# Side-chain replacements in a minibinder against a Lachnospiraceae glyoxalase-like domain-containing protein

The target is a glyoxalase-like domain-containing protein from Lachnospiraceae.

Target sequence: MYEYEEECLEVFLKKQAQILGRVEFTTKEEADAFLSDCMACVCENLEEVREYLEEAGMDAYGMSDTELLSQSELFALSGGRFLVVEG

Starting binder: NDAVRDYAESSIRFVATSPIEPSQIDLRRVLLRVGGRILRANAAGDEELTADLVRRHRARLAVFIRQTND

Here is the predicted structure of the unmutated complex.
Amino acid sequence: MYEYEEECLEVFLKKQAQILGRVEFTTKEEADAFLSDCMACVCENLEEVREYLEEAGMDAYGMSDTELLSQSELFALSGGRFLVVEG
Amino acid sequence: NDAVRDYAESSIRFVATSPIEPSQIDLRRVLLRVGGRILRANAAGDEELTADLVRRHRARLAVFIRQTND
């Protein structure tokens, strides 16, 4: 059983080049292991994203919503949620 | 922890001085940020955060090294 929702794995597999520069992972097992090692977080809304990234060392409070939405660490999920793959 | 400090400093130097392709800009940025977080957490004596950050950093560093050897 995966640590992350199927949607998280599917979205990351599709869009991973956004943060990794190219496709590195092709299976859900690989994606789940990588996201788990990165301790990737599912945020319920953009303000949770802002708080999470601030704690991770980004000046997220200094970003407009548009700037925050453009960050390579964010992967949009259903329901207005985000998978945040930060360092 | 001196070993963790040495790891983070060495990785920052390696990542910062490696030639990269434009597609690797974000991966490098994240690696440098996490490297700095390791140094700060380690200096603060926050053992749990330091271990978490090292785990996260290793995962990304392995990807970066693989791409560099490509």
């Amino acid at each position: 059983m995966y640590e992350y929702e199927e949607e998280c794995l599917e979205v990351f597999l599709k869009k991973q080049a956004q943060i990794l520069g190219r496709v590195e992972f092709t299976t859900k097992e690989e994606a789940d292991a990588f996201l788990s090692d990165c301790m990737a977080c599912v945020c319920e809304n953009l303000e949770e994203v802002r708080e999470y990234l601030e704690e991770a060392g980004m000046d997220a409070y200094g970003m407009s919503d548009t700037e925050l939405l453009s960050q390579s660490e964010l992967f949009a999920l259903s329901g207005g949620r985000f998978l945040v793959v930060e360092g | 922890n001196d070993a963790v400090r040495d790891y983070a400093e060495s990785s920052i130097r390696f990542v910062a001085t490696s030639p990269i392709e434009p597609s690797q800009i974000d991966l490098r940025r994240v690696l440098l940020r996490v490297g700095g977080r390791i140094l700060r957490a380690n200096a603060a004596g926050d053992e749990e955060l330091t271990a978490d950050l090292v785990r996260r950093h290793r995962a990304r560093l392995a990807v970066f090294i693989r791409q560099t050897n490509d």

Every structure here, and every gain, loss or lack of change, is a computed estimate rather than a measurement.

## Round 1: Arg60Lys

Arg60, in the binder's third helix, lies against target Cys38 and Glu86 and hydrogen-bonds to the backbone of Val85 and Glu86. Replacing it with lysine is predicted to be strongly beneficial, and the variant becomes the current lead.

Lys60 keeps only the contact with Cys38, so the contacts alone don't explain the gain. One possibility is that arginine's broad, charged guanidinium group is costly to accommodate here, and its hydrogen bonds don't repay that cost.

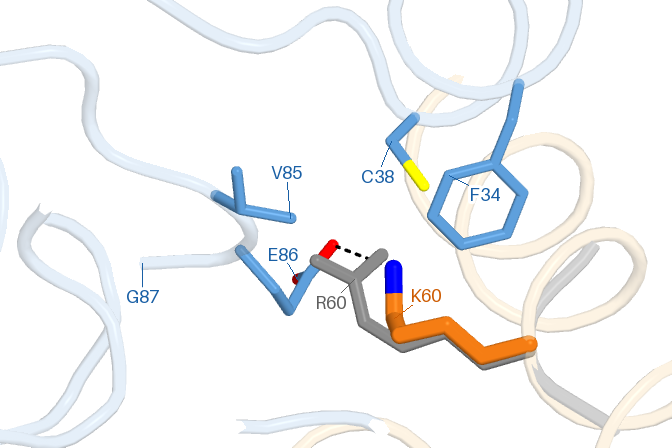
Arg60Lys near target Cys38, Val85 and Glu86, with the old side chain gray, the new one orange and target residues blue. These views use one predicted model apiece and draw its polar contacts as dashes; the text counts only contacts that most of the models share.

## Round 2: Arg56Ser

One turn earlier in the same helix, Arg56 rests against target Cys38 and Met39 and, in the current lead, forms a salt bridge with Glu86. The predicted effect of serine is positive, so it is carried forward alongside Lys60.

Ser56 retains the Cys38 contact. Elsewhere, binder Arg55 settles against target Asp37 and binder Val63 against target Phe25, while hydrogen bonds from binder Ser23 and Arg55 to the target backbone disappear. A smaller side chain may let the helix seat more comfortably, which could be worth more than the salt bridge.

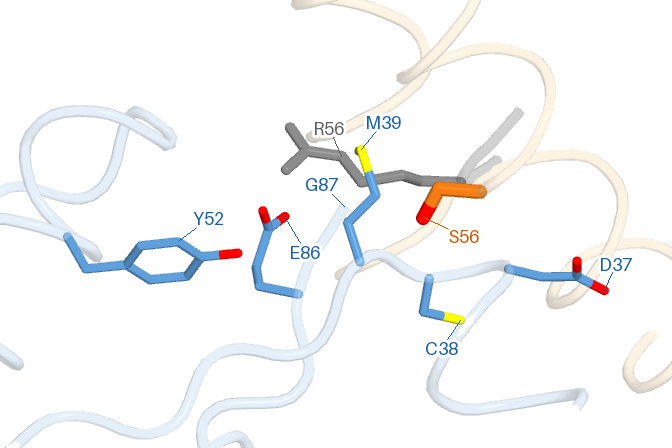
Arg56Ser with target Asp37, Cys38, Met39 and Glu86.

## Round 3: Val30Thr

Val30, in the binder's second helix, makes a nonpolar contact with target Ile19. Threonine is predicted to be neutral, and valine stays.

Thr30 only grazes target Ile19 and Glu73. It has nearly the shape of valine, with a hydroxyl in place of one methyl, which probably makes the slightly looser contact easy to tolerate.

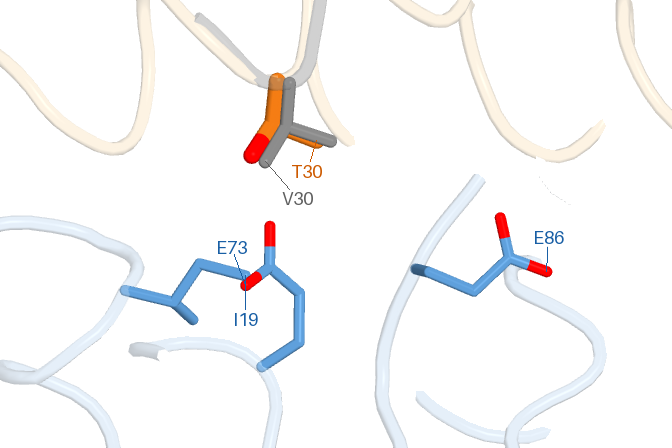
Val30Thr with target Ile19, Glu73 and Glu86.

## Round 4: Asp26Leu

Asp26, near the start of the second helix, sits against target Ser72 and hydrogen-bonds to it. With leucine, the predicted effect is strongly negative, and the replacement is dropped.

Leu26 merely brushes target Gln18, Ile19 and Ser72. The backbone hydrogen bond between binder Leu27 and target Ile19 is lost, as is the salt bridge from binder Arg29 to target Glu73. Small gains at binder Arg37 and Gln67 don't compensate. The spread of these changes suggests that the bulky, branched side chain shifts this end of the helix out of position.

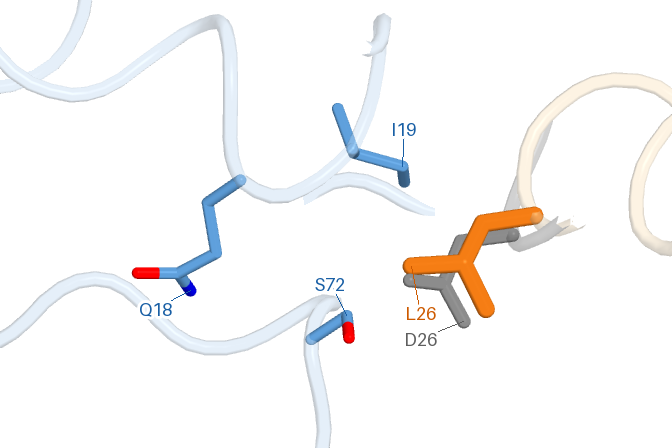
Asp26Leu with target Gln18, Ile19 and Ser72.

## Round 5: Lys60Trp

In the current lead, the only target residue that Lys60 lies against is Cys38. Tryptophan is predicted to be beneficial, and the design carrying Ser56 and Trp60 takes over as the current lead.

The indole ring reaches target Ile19, Leu20, Phe34, Cys38, Val85 and Gly87. This is a largely hydrophobic pocket, and a broad aromatic side chain can cover surface that lysine leaves untouched. That character may also explain why arginine fares worst of the residues tried here: its polar head is a poor match for such surroundings.

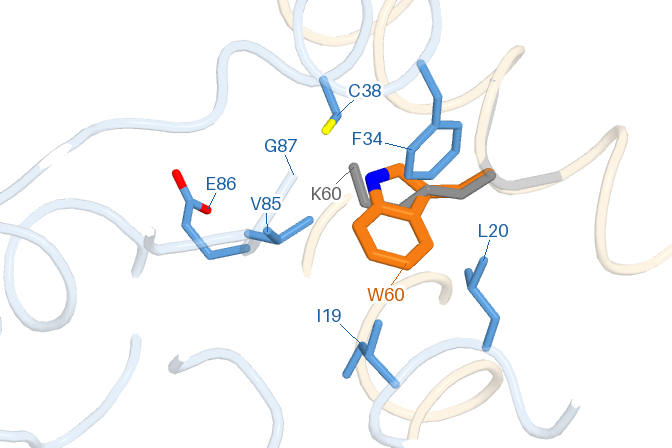
Lys60Trp among target Ile19, Leu20, Phe34, Cys38, Val85 and Gly87.

## Round 6: Arg33Ala

Arg33, in the second helix, touches target Met58, forms a salt bridge with Glu73 and hydrogen-bonds to the backbone of Glu86. Cutting it back to alanine is predicted to be neutral, leaving the current lead as it is.

Ala33 has no lasting contact with the target. Binder Arg37 also loses its salt bridge to target Glu86, while binder Asp26 picks up a contact with target Ile19. Arginine's interactions apparently add little net benefit, perhaps because water satisfies these polar groups about as well.

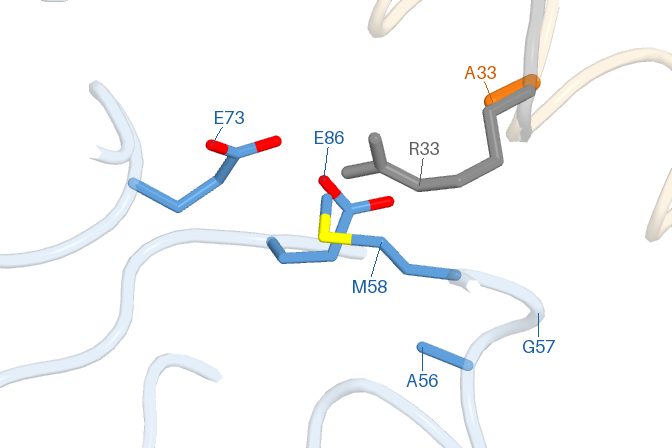
Arg33Ala with target Met58, Glu73 and Glu86.

## Round 7: Asp6Arg

Asp6 belongs to the binder's first helix and makes no persistent contact with the target. Reversing its charge has no appreciable predicted effect, and aspartate is retained.

Arg6 doesn't engage the target either. Although the target is acidic overall, an added positive charge this far from the interface seems to offer nothing.

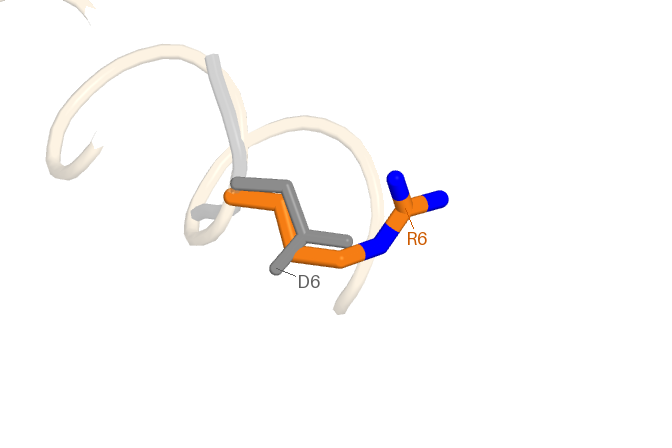
Asp6Arg, with no target residue close enough to be drawn.

## Round 8: Arg33His

Histidine now replaces binder Arg33, the residue that spans target Met58, Glu73 and the Glu86 backbone. The replacement is predicted to be neutral and is not kept.

His33 lies against target Gly57 and hydrogen-bonds to Glu86 and the backbone of Ala56. Binder Arg37 trades its Glu86 salt bridge for a hydrogen bond to that same backbone. One polar network seems to have been exchanged for another of similar value.

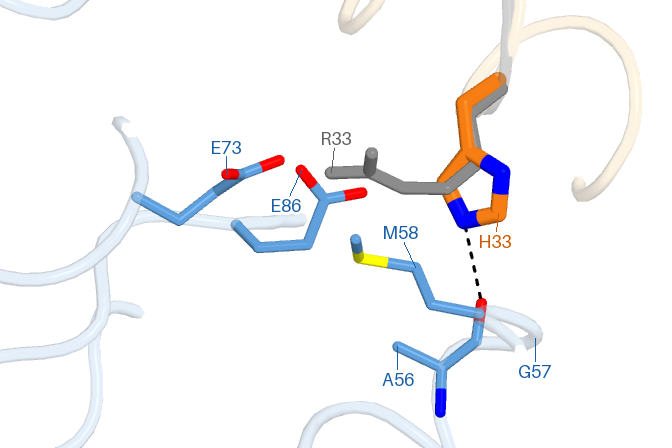
Arg33His with target Ala56, Gly57, Met58, Glu73 and Glu86.

## Round 9: Arg33Met

Methionine offers a long, uncharged chain in place of binder Arg33, which combines a contact with target Met58 and polar bonds to Glu73 and Glu86. The prediction is again neutral, so arginine remains.

Met33 preserves the Met58 contact and nothing else. Together with the alanine result, this suggests that the salt bridge to Glu73 is dispensable.

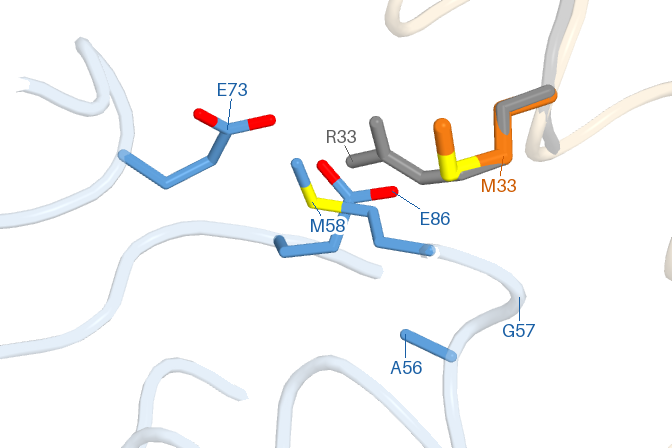
Arg33Met with target Met58, Glu73 and Glu86.

## Round 10: Ser23Asp

Ser23, at the beginning of the second helix, sits against target Gly21. Aspartate is predicted to be neutral, and the current lead keeps serine.

Asp23 holds on to Gly21 and adds a salt bridge with target Arg22. Binder Gln24 also comes to touch Arg22, and binder Gln67 rests against target Glu24. However, binder Asp70 loses its own salt bridge to Arg22. The target arginine appears simply to switch partners, which would explain the lack of a net gain.

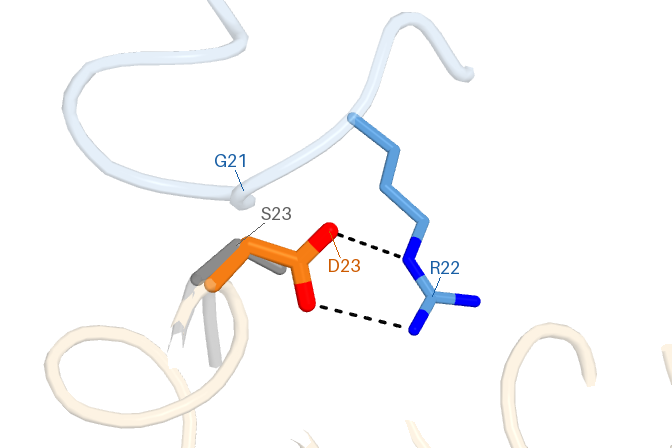
Ser23Asp with target Gly21 and Arg22.

## Round 11: Arg55Lys

Arg55, in the third helix, hydrogen-bonds to target Ser36 and both touches and forms a salt bridge with Asp37. Lysine leaves the prediction essentially unchanged and is not adopted.

Lys55 stays against Asp37 but makes neither polar bond. Those bonds may contribute little, or a positive charge near the aspartate may be enough.

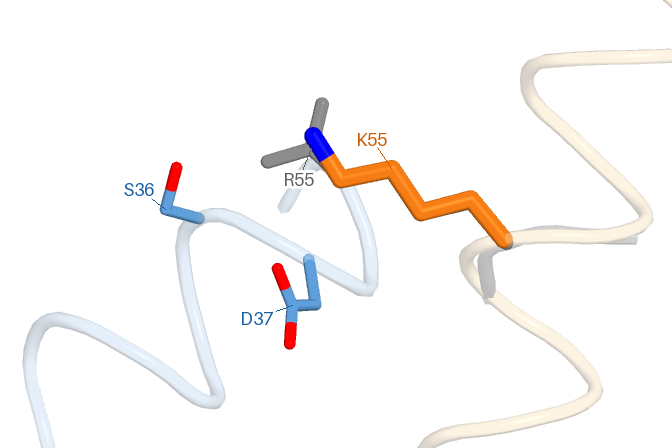
Arg55Lys with target Ser36 and Asp37.

## Round 12: Arg33Phe

An aromatic ring takes the place of binder Arg33 and its links to target Met58, Glu73 and Glu86. The predicted effect is neutral, and the current lead stands.

Phe33 spreads across target Ala56, Gly57, Met58 and Glu86. As with histidine, binder Arg37 swaps its Glu86 salt bridge for a hydrogen bond to the Ala56 backbone. Unlike Trp60, this ring probably lies on a shallow, partly polar surface where extra coverage earns little. Small, polar, aliphatic and aromatic residues all fare about the same here.

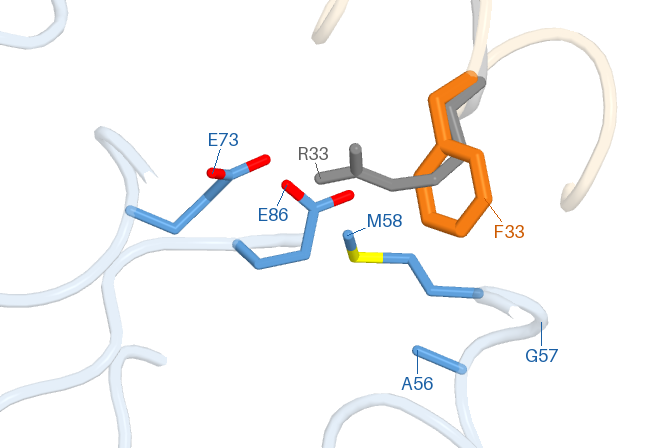
Arg33Phe with target Ala56, Gly57, Met58 and Glu86.

## Round 13: Asp52Thr

Asp52, early in the third helix, leans on target Met39. Threonine is predicted to be neutral, so it is not carried forward.

Thr52 makes the same contact. This position seems to offer methionine a small surface to rest against, with no particular need for a negative charge.

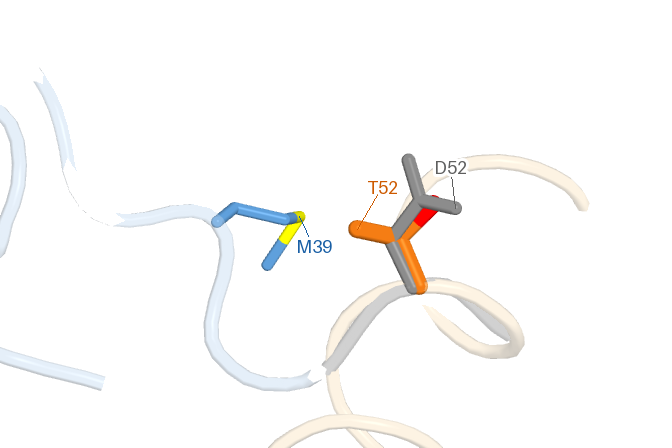
Asp52Thr with target Met39.

## Round 14: Asp26Pro

Proline replaces binder Asp26, removing the carboxylate at its hydrogen-bonded contact with target Ser72. The predicted effect is neutral, and aspartate stays in the current lead.

Pro26 nestles against target Ile19 and Ser72, and the neighboring interactions survive. Proline is compact and is often tolerated near the start of a helix. Since it also gives up the Ser72 hydrogen bond, losing that bond is unlikely to account for leucine's large penalty by itself. Size and shape are the likelier cause.

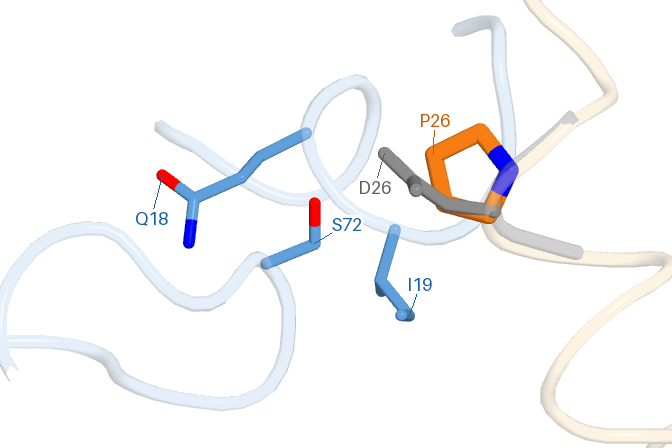
Asp26Pro with target Gln18, Ile19 and Ser72.

## Round 15: Arg29Gln

Arg29, in the second helix, forms a salt bridge with target Glu73. Glutamine is predicted to be neutral here and is set aside.

Gln29 has no sustained contact with the target. Binder Arg33 is still available to pair with Glu73, so the two arginines may back each other up. Each can be replaced alone, but replacing both is untested.

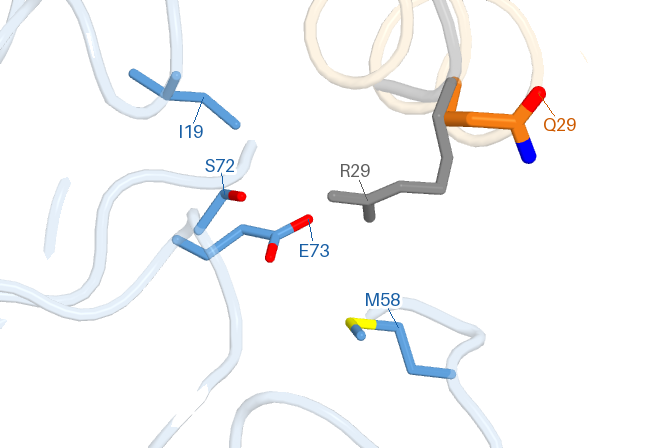
Arg29Gln with target Ile19, Met58, Ser72 and Glu73.

## Round 16: Arg66Ile

Arg66, late in the third helix, forms a salt bridge with target Glu24 but also sits close to the positively charged target Arg22. With isoleucine the predicted effect is neutral, and the current lead is unchanged.

Ile66 makes only glancing contact with either residue, while binder Asp70 comes to lie against Arg22. Removing the charge eliminates an attraction and a repulsion together, and they may roughly cancel.

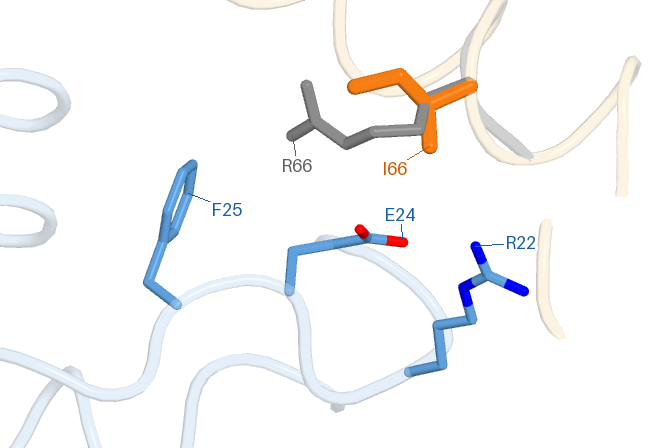
Arg66Ile with target Arg22, Glu24 and Phe25.

## Round 17: Arg66Glu

Glutamate reverses the charge of binder Arg66, which pairs with target Glu24 and lies near target Arg22. This is predicted to be strongly deleterious, and arginine is kept.

The variant yields no reliable binding arrangement, so its contacts can't be read. Because isoleucine is tolerated, the missing salt bridge is probably not the main problem. More plausibly, the new carboxylate repels Glu24 on an already acidic target, outweighing any attraction to Arg22.

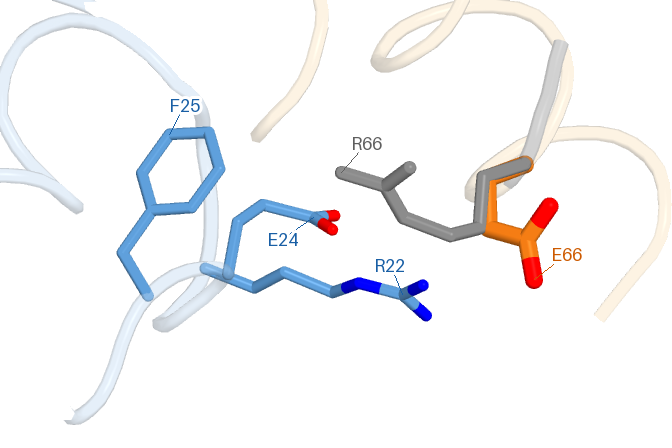
Arg66Glu laid onto the earlier design's pose, with target Arg22, Glu24 and Phe25.

## The resulting design

The best design overall is Arg56Ser/Arg60Trp, from round 5. It is predicted to be much better than the starting binder, and its interface is modelled with confidence.

Final binder: NDAVRDYAESSIRFVATSPIEPSQIDLRRVLLRVGGRILRANAAGDEELTADLVRSHRAWLAVFIRQTND

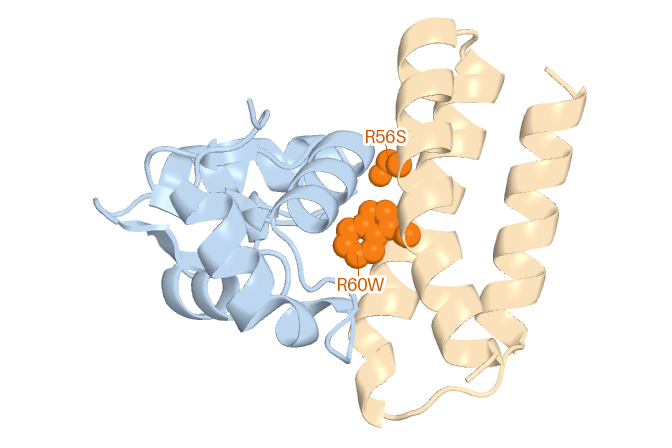
The whole final complex, with the target pale blue, the binder pale orange and the side chains that differ from the start shown as orange spheres.

## What this target wants from a binder

The predictions favor a large aromatic side chain at binder position 60, filling the pocket formed by target Ile19, Leu20, Phe34, Cys38, Val85 and Gly87. One turn away, at position 56, they favor a small serine beside target Cys38. Arginine is best avoided at both positions, despite the polar bonds it can make.

At binder position 26, they favor a compact residue, aspartate or proline, over leucine. These preserve the nearby backbone hydrogen bond from binder Leu27 to target Ile19. At position 66, arginine and isoleucine are both acceptable, but a negative charge facing target Glu24 should be avoided.

Binder positions 23, 29, 30, 33, 52 and 55 touch the target yet tolerate the replacements tried, one at a time. Binder Val34, Arg37, Ala59, Val63, Gln67 and Asp70 complete the modelled interface, but their preferences are untested. Overall, the predictions favor a well-filled hydrophobic pocket and an uncrowded fit for both helices over additional salt bridges.